# Fitting an antibody to AF_2093

A lysine on a helix of AF_2093, an uncharacterized protein from Archaeoglobus fulgidus, offers a positive charge close to negatively charged glutamates. Our binder, an antibody Fv, meets this helix and the neighboring strands and loops.

Target sequence: MDVEIVEELSKMLAGRKAVTEEEIRRKAIRCALKIMGARLVGIDAELIEDVTCSLIDCPITLKSLHFSEKVKIGDVLFYHPHVIKPEKEDFEQAYFEYKQSKKFLDAFDIMREVTDRFFEGYEAEGRYMRKYTKDGRNYYAFFSTIDDTFEDVDIHLRMVDEVDGDYVVIVPTENELNPFLKFFKQYSEDAKRAGLKIWVVNPDEKTIDPFIGYPKDFRLLKGFKN

Starting heavy and light chains: VH: EVQLVESGGGLVKPGGSLRLSCAASGFTFSFYWMSWVRQAPGKGLEWVGRIKSKEDGGTTDYAAPVKGRFTISRDDSKNTLYLQMNSLKTEDTAVYYCTTGYDFSRGWPLDYWGQGTLVTVSS VL: DIVMTQSPDSLAVSLGERATINCKSSQSVLYSSDNKNYLAWYQQKPGQPPKLLMYWASYRESGVPDRFSGSGSGAEFTLTISSLQAEDVAIYYCQQYYSTYTFGGGTKVEIK

In silico complex, binder last:
Amino acid sequence: MDVEIVEELSKMLAGRKAVTEEEIRRKAIRCALKIMGARLVGIDAELIEDVTCSLIDCPITLKSLHFSEKVKIGDVLFYHPHVIKPEKEDFEQAYFEYKQSKKFLDAFDIMREVTDRFFEGYEAEGRYMRKYTKDGRNYYAFFSTIDDTFEDVDIHLRMVDEVDGDYVVIVPTENELNPFLKFFKQYSEDAKRAGLKIWVVNPDEKTIDPFIGYPKDFRLLKGFKN
Amino acid sequence: EVQLVESGGGLVKPGGSLRLSCAASGFTFSFYWMSWVRQAPGKGLEWVGRIKSKEDGGTTDYAAPVKGRFTISRDDSKNTLYLQMNSLKTEDTAVYYCTTGYDFSRGWPLDYWGQGTLVTVSS
Amino acid sequence: DIVMTQSPDSLAVSLGERATINCKSSQSVLYSSDNKNYLAWYQQKPGQPPKLLMYWASYRESGVPDRFSGSGSGAEFTLTISSLQAEDVAIYYCQQYYSTYTFGGGTKVEIK
């Protein structure tokens, strides 16, 4: 289980000479979704910590990348493999990924708070995929970014059929509309046809709005007004 | 291959205006902070100003001698950096370089430079 | 503003000999969090734009010959050309990038 996630994460990071812990953590959550699907509801933060640690300090498989060396640039800590000396361009790529990862991680608790409020009265379970249950109806919420959702669209389309209930991806707002327009142009018809829902949280205003798909239970529509 | 090509330089009278352009290629322009640096004939290098990427807020910073007179802008769809120079003075006579350095939390040196374009401010 | 002072203004060195250029900043450019000096060196040949040689005081940019080395920390820095070649005739600038950018006045290196 941990080994399979670590090996998938190592494939995702293949060829990278510099990374941050934040990127590893963000991508570990995505790999865990790919490998575990709906069972991710039972996963706590400790599994993601263990997977992250295995790439930095404690390898658990021979197929794992091992980013054992540290370099601090400004206020950001980078990791790289022991025998590899990263070039300037490698740090540029890692810093770009760091900014994306930090945006997600900083917004995560707020997105969960807003989503919990939207599903007031539901029993909530799980962290990175959060299951909301009321009167036998289930909603599975996975927290991501719109850019990661674009990259992972096939996994999310699979999840719609895999879960016992409705599946929704929760993403934060972006500084620009372009990532949402890109997703809409390329995948909105496929997402609508499959029943994939994507809702957007504004972390500053603490609002949630539909981007793709509405809940089938019309009583939930009031939650989008606040 | 990274390329930065400045254009729009020329002769202008004091108090006049001029707009410089910098065409960028060979890298993902929208991810980079961009700067203007100038060099008066026979003199040293002087940083003029900088514009951040849109992801980092798109804000500008200027050196004191040009603040209020110069405006830096960018068009990411055309991979082009601009410098609008107003209220020009003879002291602004220089070769103007387009340059870039990606800022890692604190800063990165200016690692790519164009060939420059000459601006002459004279009566 | 951090003022950068270079010395000497010009330097004449025989082929194959050592050239030494000094740079002093009005404030420390050492960032304690990463323990790096935010100091760069540039080479500018006649009719050409500047070219980055060194960053973080002592790190050599890709493609720069091993004869170029940088040293120093805090507020005092040195660029050394261990064995001057004909193609090294240029003006050399130090630059801080700790807080915005400031360049030194330049040092012209010539062959004697």
């Amino acid at each position: 289980m941990d080994v399979e996630i670590v090996e998938e994460l190592s494939k995702m990071l293949a060829g990278r000479k510099a990374v941050t812990e934040e990127e590893i953590r963000r991508k570990a959550i995505r790999c865990a979704l790919k490998i575990m699907g709906a069972r991710l509801v039972g996963i706590d933060a400790e599994l993601i910590e263990d997977v992250t640690c295995s790439l930095i300090d404690c390898p658990i498989t021979l197929k794992s990348l091992h980013f054992s060396e540290k370099v601090k640039i400004g206020d950001v800590l980078f990791y790289h493999p022991h025998v590899i000396k990263p070039e300037k361009e490698d740090f540029e790529q890692a810093y770009f990924e760091y900014k994306q990862s930090k945006k997600f991680l900083d917004a995560f608790d707020i997105m969960r708070e807003v989503t919990d409020r939207f599903f007031e009265g539901y029993e909530a379970e799980g962290r990175y995929m959060r299951k909301y249950t009321k009167d036998g109806r289930n909603y599975y919420a996975f927290f991501s970014t719109i850019d990661d959702t674009f990259e992972d669209v096939d996994i999310h389309l699979r999840m719609v059929d895999e879960v016992d209930g409705d599946y929704v991806v929760i993403v934060p707002t972006e500084n620009e509309l372009n990532p949402f327009l890109k997703f809409f142009k390329q995948y909105s018809e496929d997402a609508k046809r499959a029943g994939l829902k994507i809702w957007v949280v504004n972390p500053d205003e603490k609002t949630i709005d539909p981007f793709i798909g509405y809940p089938k239970d019309f009583r939930l529509l009031k939650g989008f007004k606040n | 291959e990274v390329q930065l090509v400045e254009s729009g330089g020329g002769l202008v009278k004091p108090g006049g205006s001029l707009r410089l352009s910098c065409a960028a290629s060979g890298f993902t322009f929208s991810f980079y902070w961009m700067s203007w640096v100038r060099q008066a004939p026979g003199k040293g290098l002087e940083w003029v100003g900088r514009i951040k990427s849109k992801e980092d807020g798109g804000t500008t910073d200027y050196a004191a001698p040009v603040k209020g007179r110069f405006t830096i802008s960018r068009d990411d769809s055309k991979n082009t950096l601009y410098l609008q120079m107003n209220s020009l003075k003879t002291e602004d006579t220089a070769v103007y370089y387009c340059t870039t350095g990606y800022d890692f939390s604190r800063g990165w040196p200016l690692d790519y430079w164009g060939q420059g374009t000459l601006v002459t401010v004279s009566s | 503003d951090i003022v950068m002072t270079q010395s000497p203004d010009s330097l004449a060195v025989s082929l194959g000999e050592r050239a030494t250029i000094n740079c002093k900043s009005s404030q420390s450019v050492l960032y304690s969090s990463d323990n790096k000096n935010y100091l760069a060196w540039y080479q500018q040949k006649p009719g050409q734009p500047p070219k980055l040689l060194m960053y973080w005081a002592s790190y050599r940019e890709s493609g720069v010959p091993d004869r170029f080395s940088g040293s120093g920390s805090g507020a005092e820095f040195t660029l050394t050309i261990s064995s001057l070649q004909a193609e090294d005739v240029a003006i050399y600038y130090c630059q801080q990038y700790y807080s915005t950018y400031t360049f030194g006045g330049g040092t012209k290196v010539e062959i004697k």

All structures and effects on binding here are computed, and none has been tested by experiment. Numbering runs sequentially along each chain. Binder residues are marked heavy or light, while the lysine, for example, is target K88.

## Heavy CDR3 and its neighbors

Q: Step 1. If we make heavy S105T in CDR-H3, do we lose affinity?

A: No, predicted affinity is kept. Threonine preserves serine's hydrogen bond to the backbone of target D75. It rests against target V76 and Y95, but the backbone hydrogen bond to Y95 disappears. These changes may offset each other, and new contacts elsewhere bring no clear benefit. We keep the starting design.

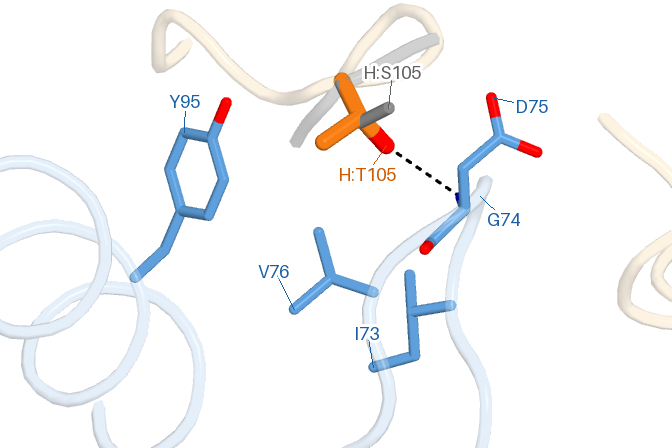
Heavy S105T beside target D75, V76 and Y95, with the old side chain gray, the new one orange and target residues blue. Only one of the repeated predictions is pictured each time, with dashes for its possible hydrogen bonds; some don't hold up in repeat predictions, and the text doesn't count them.

Q: Step 2. True or false: heavy Y102W in CDR-H3, with light Y59T and R60L in CDR-L2, would cost some binding.

A: False; modeled binding is retained. The heavy-chain tyrosine lies against target E92 and Y95, whereas tryptophan, despite its larger ring, keeps only Y95. Neither light position engages the target steadily, before or after. We set these mutations aside.

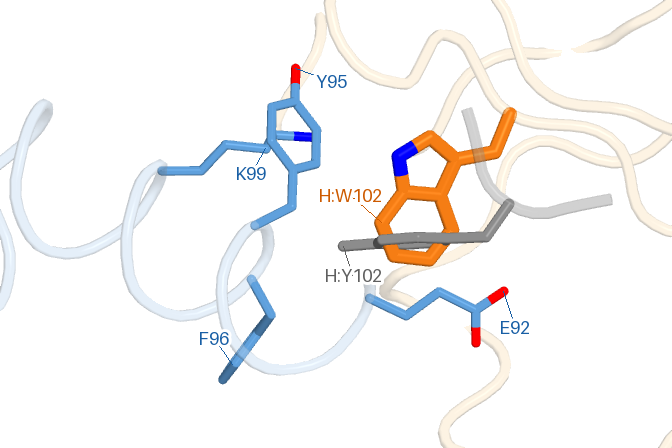
Heavy Y102W with target E92, Y95, F96 and K99.

## The light-chain loops

Q: Step 3. How do light K36R in CDR-L1, heavy F31Y in CDR-H1 and heavy R106K in CDR-H3 alter the interaction?

A: The predicted interaction is enhanced. Light K36 only grazes the target strand at V71 to I73, while arginine, with its branched donor group, hydrogen-bonds to the backbone of target K72. Heavy Y31 preserves the ring contact with target F96, and heavy K106 touches target G74 less than arginine does. The new hydrogen bond may explain the gain, but no mutation is tested alone. All three carry forward.

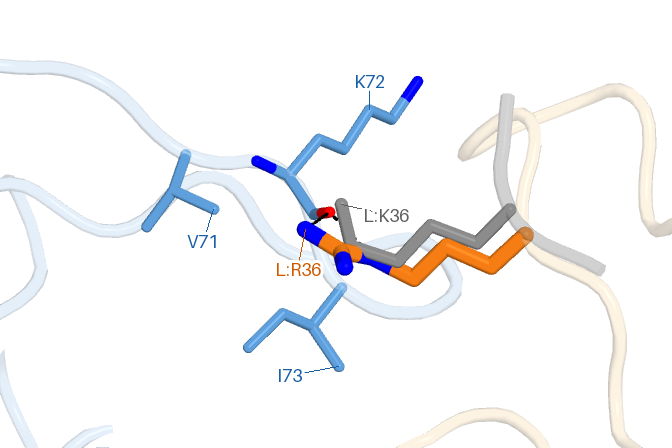
Light K36R beside target V71, K72 and I73.

Q: Step 4. If we make light Y59E and S62K in CDR-L2, do we lose affinity?

A: No, we are predicted to gain it. Neither original residue has a lasting target contact. Now light E59 forms a salt bridge with target K85, and light K62 with target E87. Matching these charges plausibly outweighs the contacts lost between heavy F104 and target F91 and between heavy S105 and target D75. Both mutations join the best design so far, their separate shares unknown.

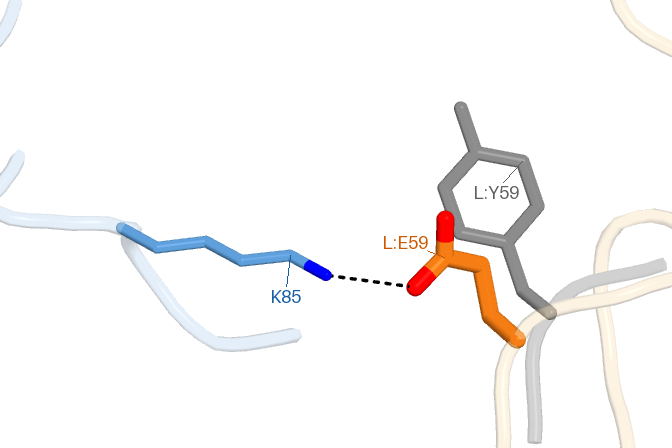
Light Y59E with target K85.

## The rim and center of the site

Q: Step 5. True or false: heavy S30R in CDR-H1 with heavy E55T in CDR-H2 would weaken binding.

A: False; computed binding stays about the same. Heavy E55 makes a salt bridge with target K103 and a backbone hydrogen bond to target N175. The shorter, neutral threonine merely brushes target N175 and E176. Heavy position 30 has no steady partner either way. With contacts also shifting elsewhere, those at this rim appear dispensable. Neither mutation is kept.

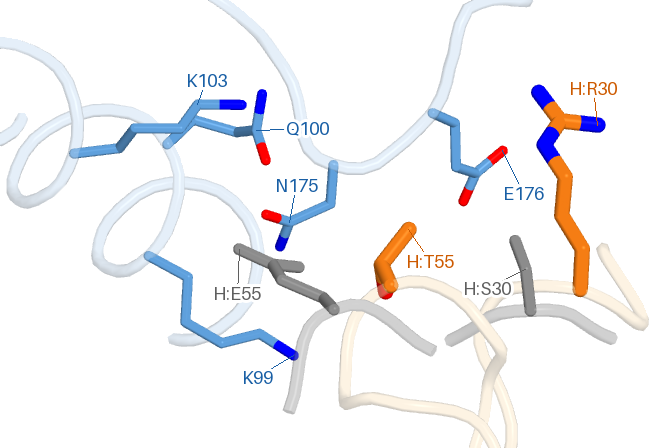
Heavy E55T and S30R with target K99, K103, N175 and E176.

Q: Step 6. What do heavy D103Y in CDR-H3 and light W56L in CDR-L2 do to the interaction?

A: The predicted interaction is greatly diminished. Beforehand, heavy D103 pairs with the charge of target K99, and light W56 lies against target I73. Afterward, the antibody cannot be placed reliably, so its new contacts are unknown. Losing the charge, the broad aromatic surface or both could be responsible. We discard the pair.

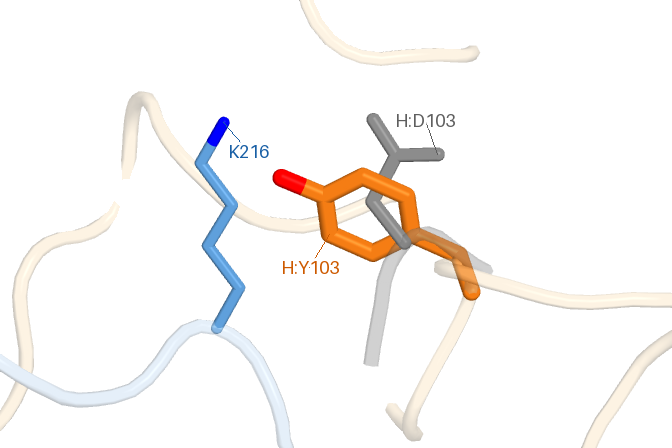
Heavy D103Y with target K216, the old binder overlaid on the new pose.

Q: Step 7. If we combine heavy S30R with heavy E55Y, does affinity fall?

A: No, it is expected to hold. The previously unengaged heavy position 30 now forms a salt bridge with target E176. Heavy Y55 hydrogen-bonds to that same residue, replacing glutamate's links to target K103 and N175. Meanwhile, light E59 loses its bridge to target K85. The exchange seems roughly even, and we adopt neither mutation.

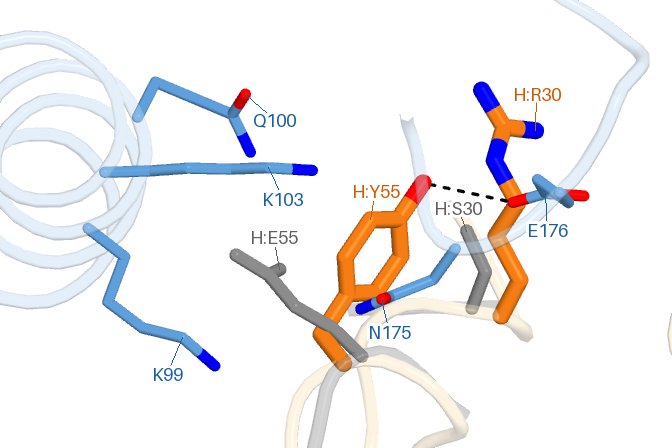
Heavy E55Y and S30R with target K103, N175 and E176.

## Positions bordering the contact surface

Q: Step 8. True or false: heavy S53T in CDR-H2, heavy G101S in CDR-H3 and light N35E in CDR-L1 would cost some binding.

A: False; predicted binding improves slightly. Heavy S53 just reaches target K99, but none of the replacements contacts the target steadily, and heavy Y32 loses its hydrogen bond to target E92. The contacts do not explain this small gain. All three mutations carry forward.

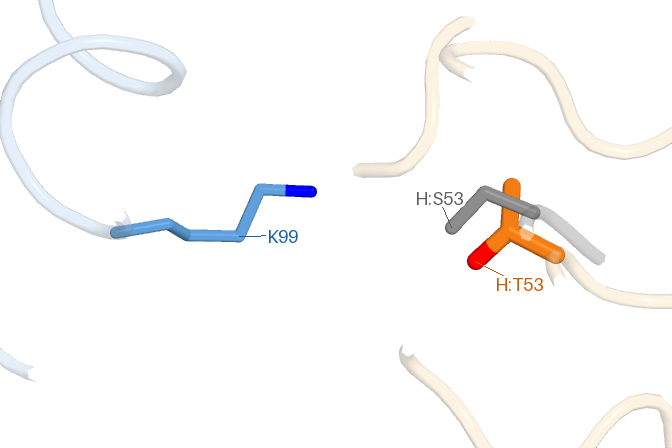
Heavy S53T with target K99.

Q: Step 9. How does heavy Y32N in CDR-H1 alter the interaction?

A: It leaves the modeled interaction essentially unaltered. By now the tyrosine only skims target E92, and the smaller asparagine finds no regular partner. The ring probably contributes little in this setting. The best design so far stands.

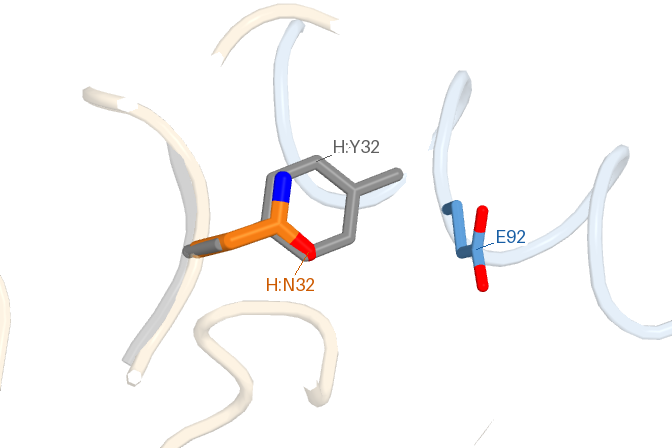
Heavy Y32N with target E92.

Q: Step 10. If we make light R60L alone, do we lose affinity?

A: No, computed affinity is kept. Neither arginine nor leucine holds a target contact at this CDR-L2 position, which may be why removing the charge matters little. We stay with arginine.

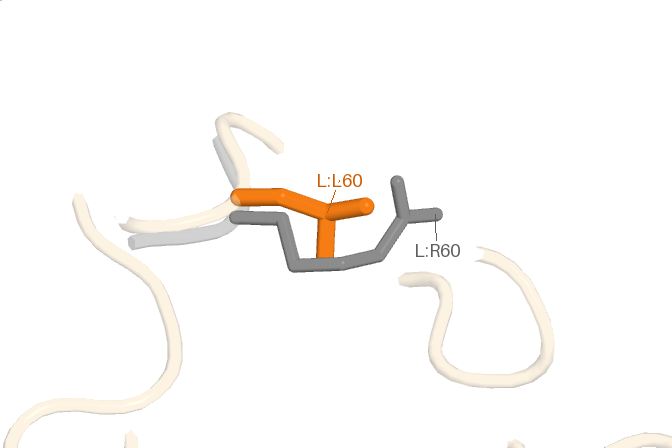
Light R60L, with no target residue close enough to draw.

Q: Step 11. True or false: heavy S30R alone would reduce binding.

A: False; binding is predicted to be retained. Neither serine nor arginine settles against the target. Elsewhere, heavy E55 gains a salt bridge with target K103, while heavy S105 loses its backbone hydrogen bond to target Y95. The mutation is set aside.

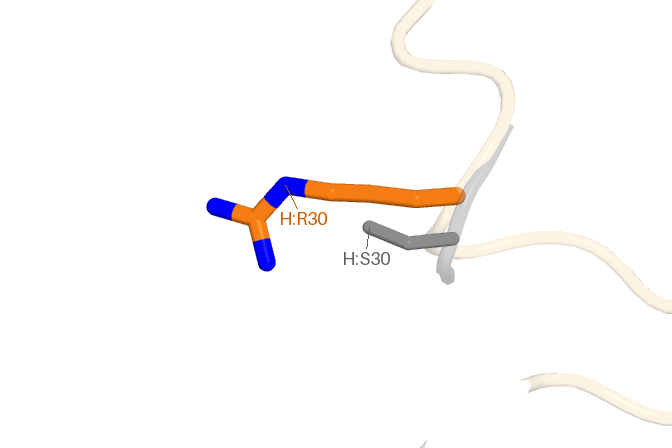
Heavy S30R, with no target residue near enough to show.

Q: Step 12. What happens to the interaction when heavy S30R and light R60L come together?

A: Its predicted strength is about the same. Unlike serine, heavy R30 here lies against target E176 and forms a salt bridge, while light position 60 stays unengaged. That bridge comes and goes among the variants, suggesting a loose pairing that competes with water. Neither mutation is adopted.

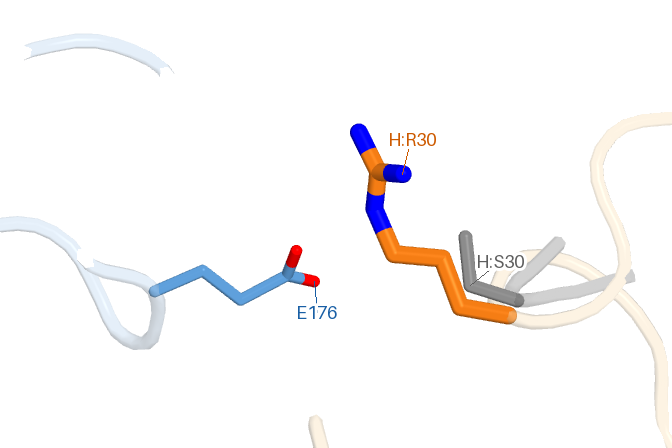
Heavy S30R with target E176.

## The base of heavy CDR3

Q: Step 13. If we pair heavy S30R with heavy T100R in CDR-H3, do we lose affinity?

A: No, predicted affinity rises. Neither position has a steady target contact before or after. Elsewhere, heavy W108 gains packing against target I73, and heavy D111 comes near the like charge of target E89. Since heavy S30R alone changes little in the same background, the gain points to heavy T100R, by itself or in combination. It may reshape the loop, although the contacts do not establish this. Both mutations carry forward.

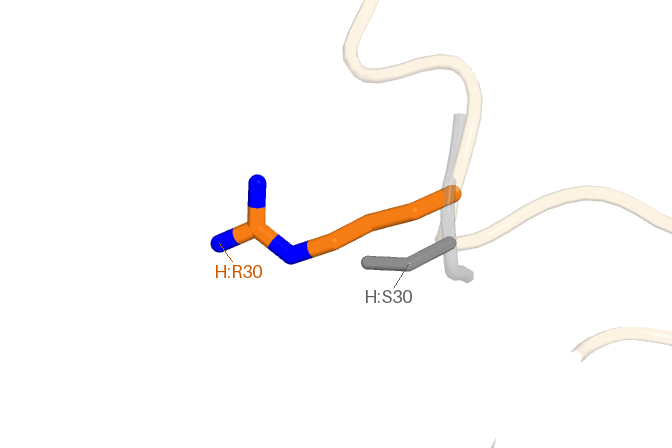
Heavy S30R, with no target residue within drawing range.

Q: Step 14. True or false: heavy D111Y in CDR-H3 with light E61D in CDR-L2 would cost some binding.

A: True, some binding is predicted to be lost. Both original acids form salt bridges with target K88, despite nearby target glutamates. The shorter light D61 keeps its bridge. Heavy Y111 instead rests against target K88 and E92 and hydrogen-bonds to E92. Heavy W108 also loses target I73, and heavy E55 its bridge to target K99. Charge pairing at heavy position 111 may be worth more than relief from repulsion, but neither mutation is isolated. We keep the original acids.

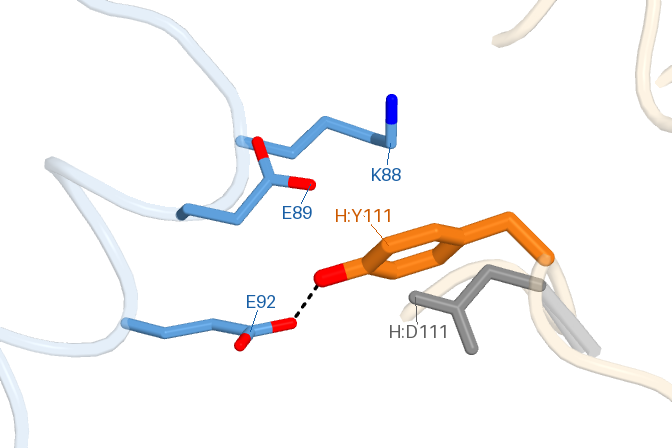
Heavy D111Y with target K88, E89 and E92.

Q: Step 15. How do heavy T53S, heavy S101D and light R60L alter the interaction?

A: The modeled interaction is diminished. The restored heavy S53 grazes target K99, while the other two positions remain without steady partners. Elsewhere, heavy E55 loses its bridge to target K99, heavy Y102 its hydrogen bond to the target E92 backbone, and heavy F104 its packing against target F78. Gains at heavy Y32 apparently do not compensate. Aspartate may disturb CDR-H3, though this step cannot single it out. None of the three is kept.

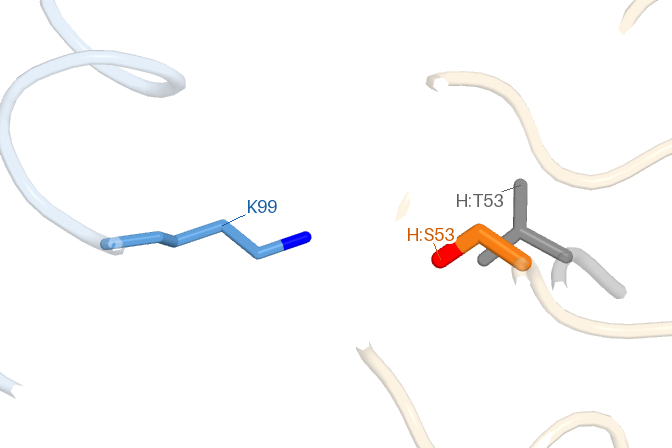
Heavy T53S with target K99.

## The whole interface

The overall best design comes from step 13 and is predicted to bind far better than the start, with a confidently modeled interface. It carries heavy S30R, F31Y, S53T, T100R, G101S and R106K, plus light N35E, K36R, Y59E and S62K.

Final sequences: VH: EVQLVESGGGLVKPGGSLRLSCAASGFTFRYYWMSWVRQAPGKGLEWVGRIKTKEDGGTTDYAAPVKGRFTISRDDSKNTLYLQMNSLKTEDTAVYYCTRSYDFSKGWPLDYWGQGTLVTVSS VL: DIVMTQSPDSLAVSLGERATINCKSSQSVLYSSDERNYLAWYQQKPGQPPKLLMYWASEREKGVPDRFSGSGSGAEFTLTISSLQAEDVAIYYCQQYYSTYTFGGGTKVEIK

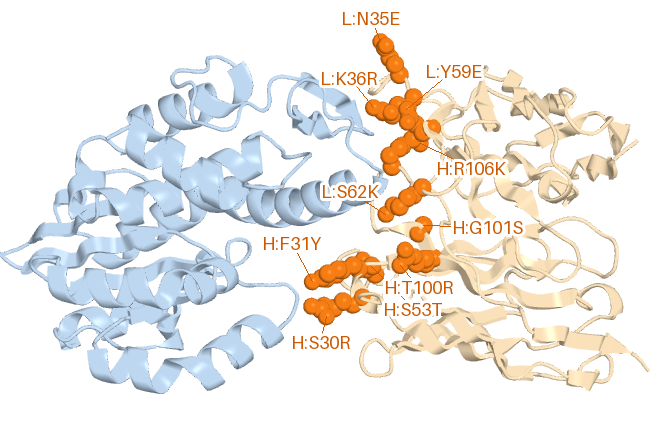
The final complex, with the target pale blue, the binder pale orange and side chains that differ from the start as orange spheres.

The predictions favor an aromatic center: heavy F104, heavy W108 and light W56 around target I73, with heavy Y31 against target F96. Along target K72 to D75, they favor hydrogen-bonding side chains, supplied by light Y31, S33, D34, R36 and Y38.

Around that center, they favor complementary charges. Acids at heavy 111 and light 61 face target K88, and acids at heavy 55 and 103 face target K99. Light E59 and K62 meet target K85 and E87, respectively. Arginine at heavy 100, alongside heavy R30, appears to help indirectly.

The predictions argue against replacing heavy D103 and light W56 together, against heavy D111Y with light E61D, and more tentatively against an acid at heavy 101. Extra contacts with target E176 bring no clear predicted benefit.